Side-chain substitutions in a nanobody against a Spirochaetaceae nucleotidyltransferase domain

The surface that this nanobody covers has two characters. One part is hydrophobic, formed by an isoleucine and a tryptophan on a helix that follows a glycine-rich loop. The other is acidic, a cluster of glutamates and an aspartate running from a strand through a short helix into a loop. The target is a nucleotidyltransferase domain-containing protein from a Spirochaetaceae bacterium.

Target sequence: MNWTAEDTREVAQRRLKKEAVRAAALEQRRSAAHEHAAKLAQEIGAADTTVRRIWGFGSVFDRRLRFREGSDIDLAVEGGSIVAWKMSQQSDWKIDWVELEEQDDSMLRSVQSAGVVLYER

Starting nanobody sequence: DVQLQESGGGLVQAGGSLRLSCAASGSIVDNYPMGWWRQAPGKEREFVARIDNLGQTRLADSVKGRFTISIDSAENTLALQMNRLKPEDTAVYYCFAKLERRYWGQGTQVTVSS

All structures here are models, and every effect on binding is calculated rather than measured. Residues are numbered sequentially along each chain, not by an antibody scheme. Substitutions are always in the nanobody, and each mutant is made from and compared with the current lead, the best design so far.

In the starting model, nanobody Tyr32 and Pro33 in CDR1 rest on target Ile82, while CDR2 residues 52 to 54 meet target Trp85. Framework residues Trp37 and Phe47 lie against target Glu101 and Glu102, respectively. Arginines in CDR2 and CDR3 and a CDR3 lysine also address the acidic cluster.

The double mutant Arg58→Asn/Arg102→Tyr is predicted to bind far worse. In the starting design, Arg58 in CDR2 hydrogen-bonds to target Gln103 and the backbone of Glu102, and Arg102 in CDR3 forms salt bridges with target Glu99 and Glu101. The mutant cannot be placed on the target with confidence. Removing positive charge opposite an acidic surface is a plausible cause, though neither substitution can be singled out.

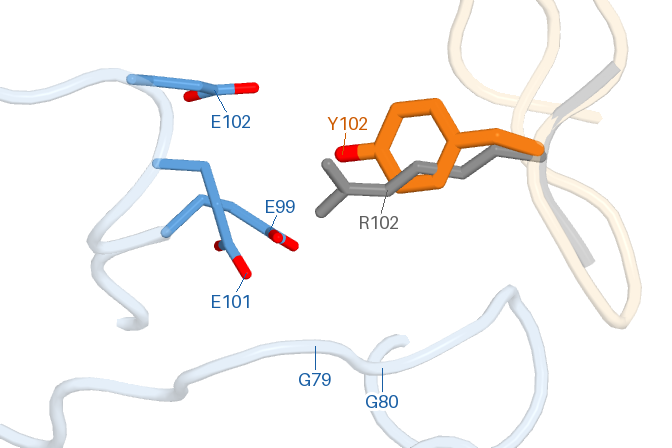
Arg102→Tyr, overlaid on the earlier pose near target Glu99, Glu101 and Glu102, with the old side chain gray, the new one orange and target residues blue. Each close-up shows one of several predicted models, with close polar atoms joined by dashes; the discussion ignores those that don't recur across predictions.

With Pro33→Ile/Lys98→Met, computed binding goes up. Pro33 lay only against target Ile82, whereas Ile33 reaches Trp85 as well. In CDR3, Met98 keeps the lysine's packing against target Ser81 but gives up its salt bridge to Glu99. Elsewhere, nanobody Tyr32 eases off Ile82, and nanobody Asp61 no longer sits close to the like-charged target Asp104. Better nonpolar coverage may outweigh the lost ion pair. Both substitutions are carried into the new lead.

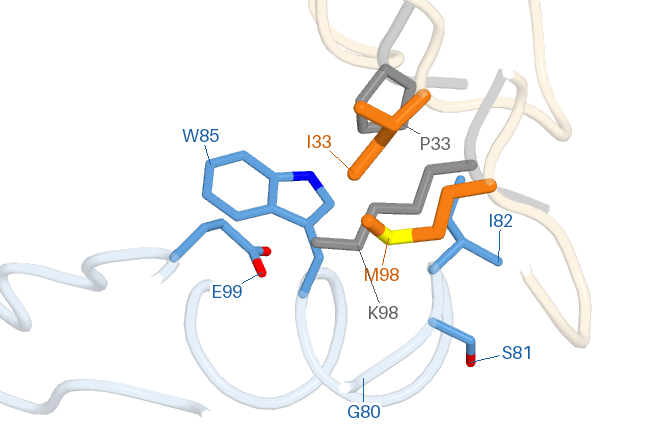
Pro33→Ile and Lys98→Met with target Ser81, Ile82, Trp85 and Glu99.

Met98→Leu/Arg102→Ser gives a large predicted loss. In the current lead, Met98 lies against target Ser81, and Arg102 pairs with target Glu99 and hydrogen-bonds to the backbone of Gly79. Serine is too short to do the arginine's work, and leucine has a different shape from methionine. No reliable complex emerges to show which matters more.

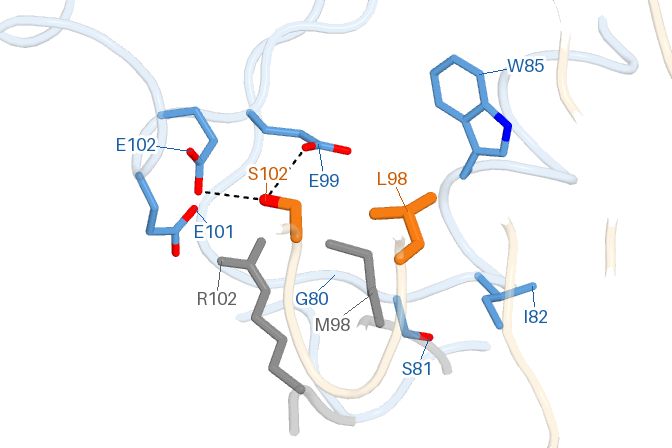
Met98→Leu and Arg102→Ser near target Ser81, Glu99 and Glu101.

Met98→Leu alone also ranks far worse, again leaving the binding mode uncertain. This substitution is thus enough to account for the preceding result, which says little about Ser102. Leucine is about as hydrophobic as methionine, but it is branched and less flexible, so the space beside target Ser81 may require a slender chain.

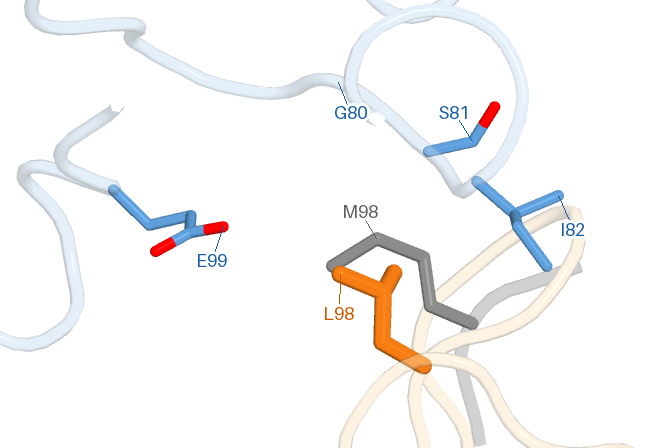
Met98→Leu beside target Gly80, Ser81 and Ile82.

Computed binding goes down sharply for Arg50→Met/Arg58→Phe. In the current lead both CDR2 arginines form salt bridges with target Glu102, and Arg58 also hydrogen-bonds to Gln103. The mutant has no dependable pose. Its hydrophobic side chains would leave the glutamate without these charged partners, a likely penalty that cannot be divided between the two positions.

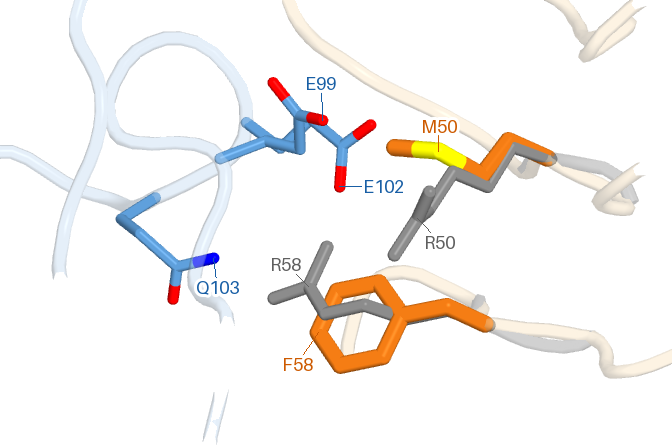
Arg50→Met and Arg58→Phe, overlaid on the earlier pose near target Glu102 and Gln103.

Tyr32→Leu/Ile33→Leu is expected to hurt considerably. The CDR1 contacts look much the same: residue 32 grazes target Ile82 before and after, and Leu33 covers Ile82 and Trp85 as isoleucine did. Nanobody Asn53, however, loses its hydrogen bond to Trp85. The altered shapes may disturb the neighboring CDR2, but the contacts do not fully explain so large an effect.

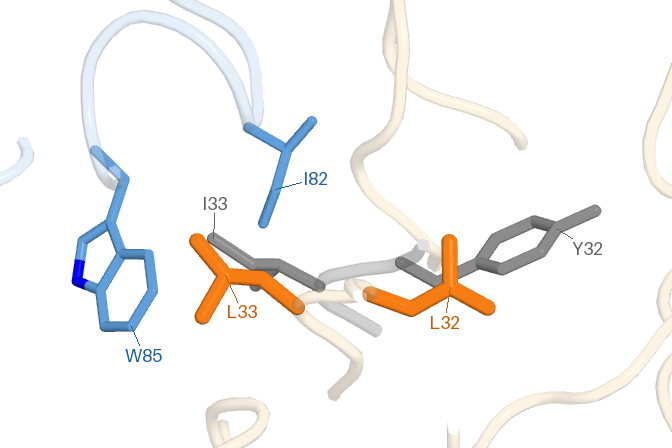
Tyr32→Leu and Ile33→Leu against target Ile82 and Trp85.

The mutant Arg58→Ser/Glu100→Ala ranks far below the current lead. Serine cannot reproduce the links from Arg58 to target Glu102 and Gln103, while nanobody Glu100 in CDR3 had only brushed target Thr50 and Ser81. The loss of arginine is the more obvious suspect, but Glu100 could help shape its loop, and the modelled complex is too uncertain to decide.

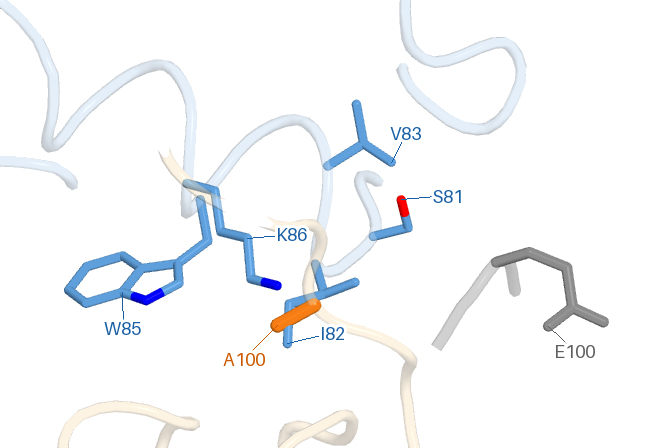
Glu100→Ala, overlaid on the earlier pose near target Ser81, Ile82 and Val83.

The reversion Met98→Lys brings a large predicted loss. Lysine regains the salt bridge with target Glu99 and packs against Gly80 as well as Ser81, and nanobody Leu54 settles onto target Trp85. Against this, the hydrogen bonds from Arg102 to target Gly79 and from Asn53 to target Trp85 disappear, and nanobody Asp61 again approaches target Asp104. This isolates methionine as the preferred residue in this background. A salt bridge need not pay for itself, perhaps because the charge must shed water and here competes with Arg102 for Glu99.

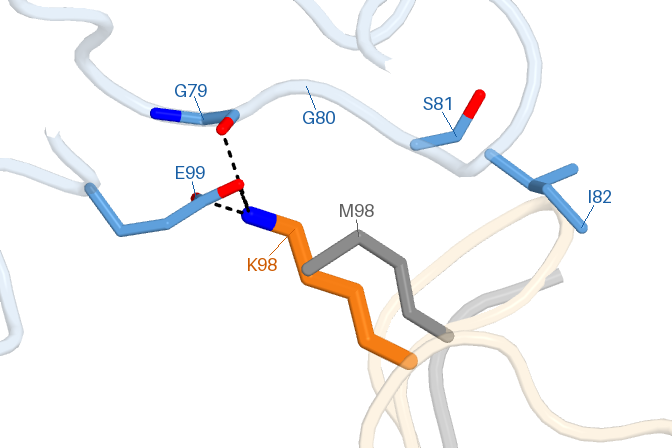
Met98→Lys with target Gly80, Ser81 and Glu99.

Asp30→Ser/Leu99→Gly is predicted to bind better. Residue 30 in CDR1 only skims target Lys86 in either form. Residue 99 in CDR3 hydrogen-bonds to target Ile82 from backbone to backbone, so the bond survives removal of the side chain. Nanobody Arg102 gains a hydrogen bond to the backbone of target Gly80. Glycine may let CDR3 settle closer to the target loop, although a contribution from Ser30 cannot be excluded. The lead now takes on both substitutions.

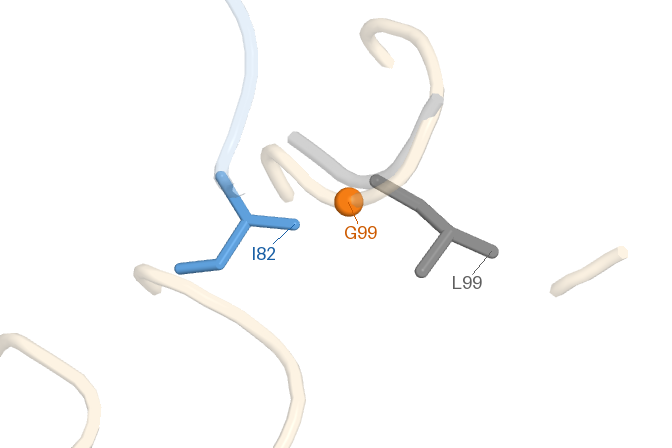
Leu99→Gly next to target Ile82.

For Tyr32→Arg/Gln56→Ala, computed binding goes down. Arg32 is as marginal against target Ile82 as the tyrosine was, and Ala56 in CDR2 loses the glutamine's light touch on target Trp85. Farther away, nanobody Arg102 loses a salt bridge with target Glu101. The effect may therefore be indirect, and the new positive charge, placed by a hydrophobic residue, finds no acidic partner on the target.

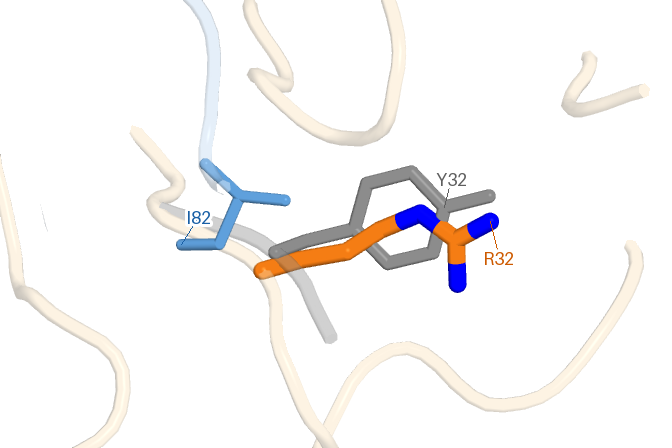
Tyr32→Arg next to target Ile82.

Asp52→Phe/Asn53→Trp is predicted to bind much worse. Phe52 rests on target Trp85 as the aspartate did, and Trp53 exchanges the asparagine's hydrogen bond to Trp85 for packing across Ile82, Trp85 and Lys86. Broader contact does not ensure a better fit. Adjacent aromatic rings may crowd this CDR2 turn, or the aspartate may be needed to hold its shape.

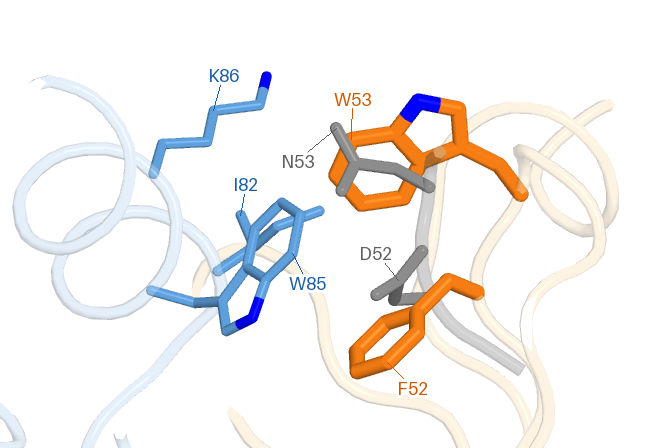
Asp52→Phe and Asn53→Trp with target Ile82, Trp85 and Lys86.

The single substitution Asn53→Pro yields a predicted gain. It too gives up the hydrogen bond to target Trp85, but the compact ring lies against both Ile82 and Trp85, and nanobody Leu54 comes to rest on Trp85 alongside it. Proline probably supplies nonpolar surface without much bulk and may also stiffen the turn. This mutant becomes the current lead.

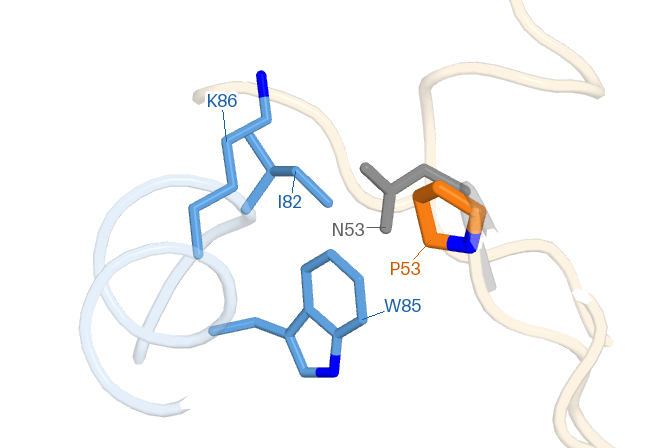
Asn53→Pro with target Ile82, Trp85 and Lys86.

Arg58→Gly leaves computed binding essentially unchanged. In the current lead Arg58 makes only glancing contact with target Glu102 and Gln103, and glycine makes no lasting contact at all. The arginine thus appears dispensable here, though it may have mattered in earlier designs, where it was more closely engaged. The lead keeps Arg58.

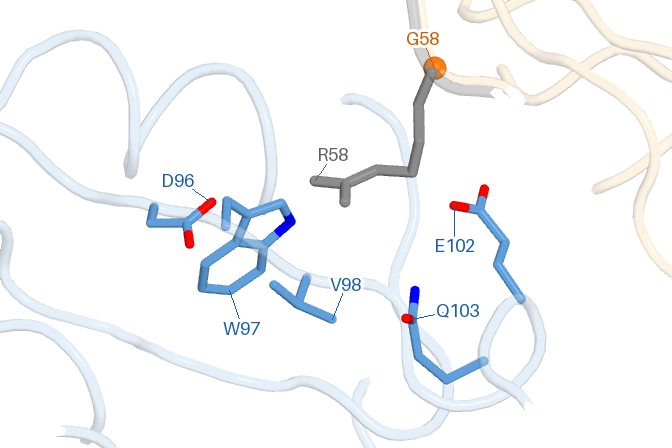
Arg58→Gly near target Glu102 and Gln103.

Arg58→Lys also ranks level with the current lead and is not retained. In place of the arginine's faint contacts, lysine forms a salt bridge with target Asp96 and a hydrogen bond to the backbone of Trp97. These bring no evident advantage, perhaps because polar contacts at the edge of an interface largely replace those with water.

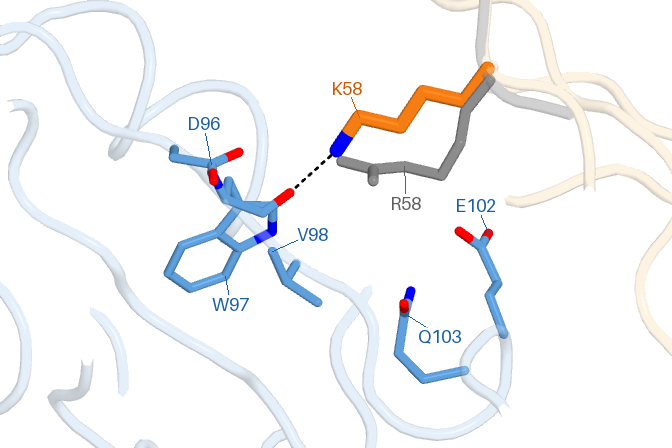
Arg58→Lys near target Asp96, Trp97, Glu102 and Gln103.

Leu54→Tyr/Met98→His produces a steep predicted loss. Tyr54 extends the leucine's packing from target Trp85 to Gln89, to which nanobody Gln56 now hydrogen-bonds, and nanobody Asp61 moves clear of target Asp104. His98 trades packing on target Ser81 for hydrogen bonds to Glu99 and the Gly80 backbone. Meanwhile, nanobody Arg102 loses its hold on the backbones of target Gly79 and Gly80. As with lysine, a polar residue 98 seems to intrude on the arginine's site, though Tyr54 may share responsibility.

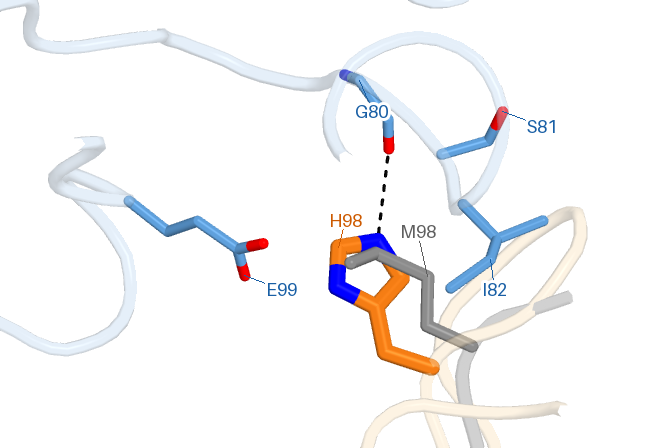
Met98→His with target Gly80, Ser81 and Glu99.

Asp52→Leu/Met98→Phe is expected to hurt badly. It replaces the residues that lie against target Trp85 and Ser81, respectively, and no convincing arrangement of the complex results. A ring at position 98 would conflict with the apparent need for a slender chain, but the loss of Asp52 could also contribute.

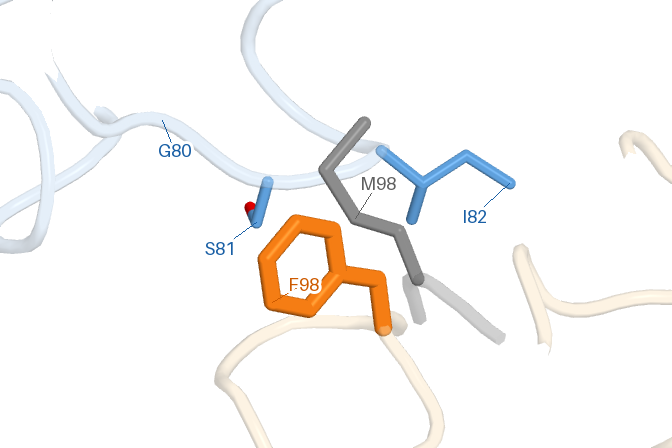
Met98→Phe beside target Gly80, Ser81 and Ile82.

Asn31→Tyr/Tyr32→Leu ranks worse. Both CDR1 positions are barely in reach of target Ile82 before and after, so the contacts offer no explanation. The drop is smaller than when Leu32 accompanied Leu33, which hints that Ile33 matters, although the backgrounds differ.

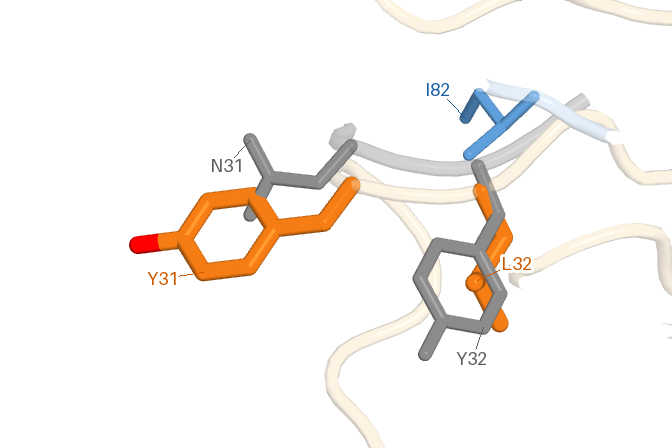
Asn31→Tyr and Tyr32→Leu near target Ile82.

With Leu54→Phe/Met98→Phe, computed binding falls a long way. Each ring touches more than its predecessor: Phe54 adds target Gln89 to Trp85, and Phe98 adds target Glu99 to Ser81. Yet nanobody Pro53 lifts off target Ile82, and Arg102 loses its bonds to target Gly79 and Glu99. The added bulk seems to displace useful contacts, and Phe98 is well placed to obstruct the arginine.

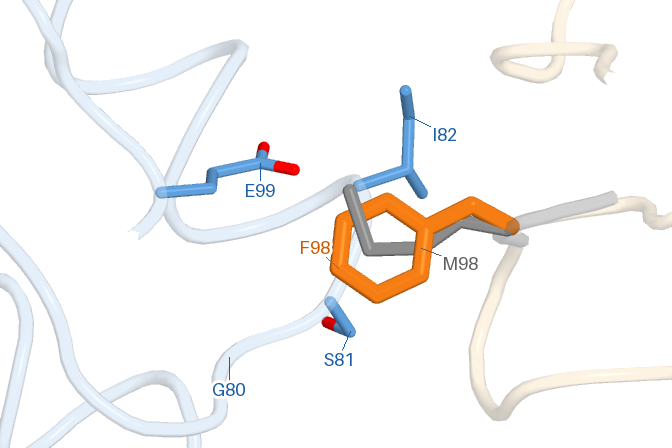
Met98→Phe with target Gly80, Ser81 and Glu99.

Pro53→Ala/Arg58→Gln is predicted to bind far worse. Alanine keeps contact with target Trp85 but no longer reaches Ile82, and Gln58 merely grazes target Glu102. Nanobody Asp61 moves away from target Asp104, without rescuing the mutant. Since position 58 tolerates both glycine and lysine in this lead, the loss of proline is the likelier cause.

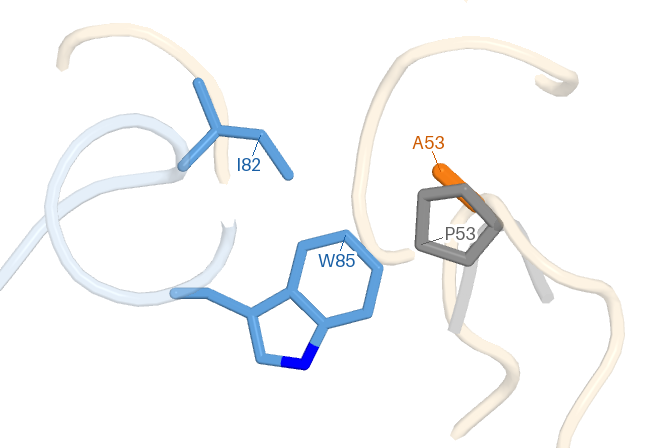
Pro53→Ala against target Ile82 and Trp85.

The best design overall therefore carries Asp30→Ser/Pro33→Ile/Asn53→Pro/Lys98→Met/Leu99→Gly. It is predicted to bind far better than the starting nanobody, and its interface is modelled with confidence.

Final nanobody sequence: DVQLQESGGGLVQAGGSLRLSCAASGSIVSNYIMGWWRQAPGKEREFVARIDPLGQTRLADSVKGRFTISIDSAENTLALQMNRLKPEDTAVYYCFAMGERRYWGQGTQVTVSS

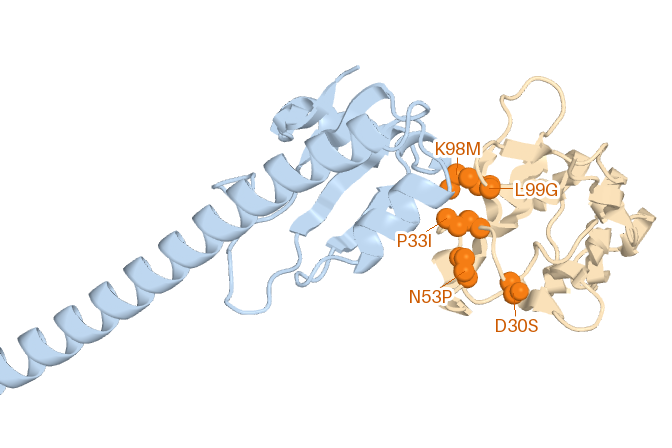
The final complex, with the target pale blue, the nanobody pale orange and the side chains that differ from the start as orange spheres.

Against this target, the predictions favor compact nonpolar side chains over the hydrophobic helix. Nanobody Ile33 and Pro53 each span target Ile82 and Trp85, with Asp52 and Leu54 also covering the tryptophan. Beside target Ser81, position 98 does best with slender, uncharged methionine, and residue 99 needs only its backbone to bond with target Ile82.

On the acidic side, the favored design has Arg50 paired with target Glu102, and Arg102 linking target Glu99 and Glu101 to the backbones of Gly79 and Gly80, although neither arginine was replaced on its own. Nanobody Trp37 and Phe47 pack against the glutamates, and Asp61 remains near target Asp104, a possible repulsion that was never tested directly. Position 58 is permissive in the final design. The predictions argue against branched, aromatic or charged residues at position 98, against stripping positive charge from the core of the acidic contact, and against adding bulk or polar bonds that displace the contacts of Pro53 and Arg102.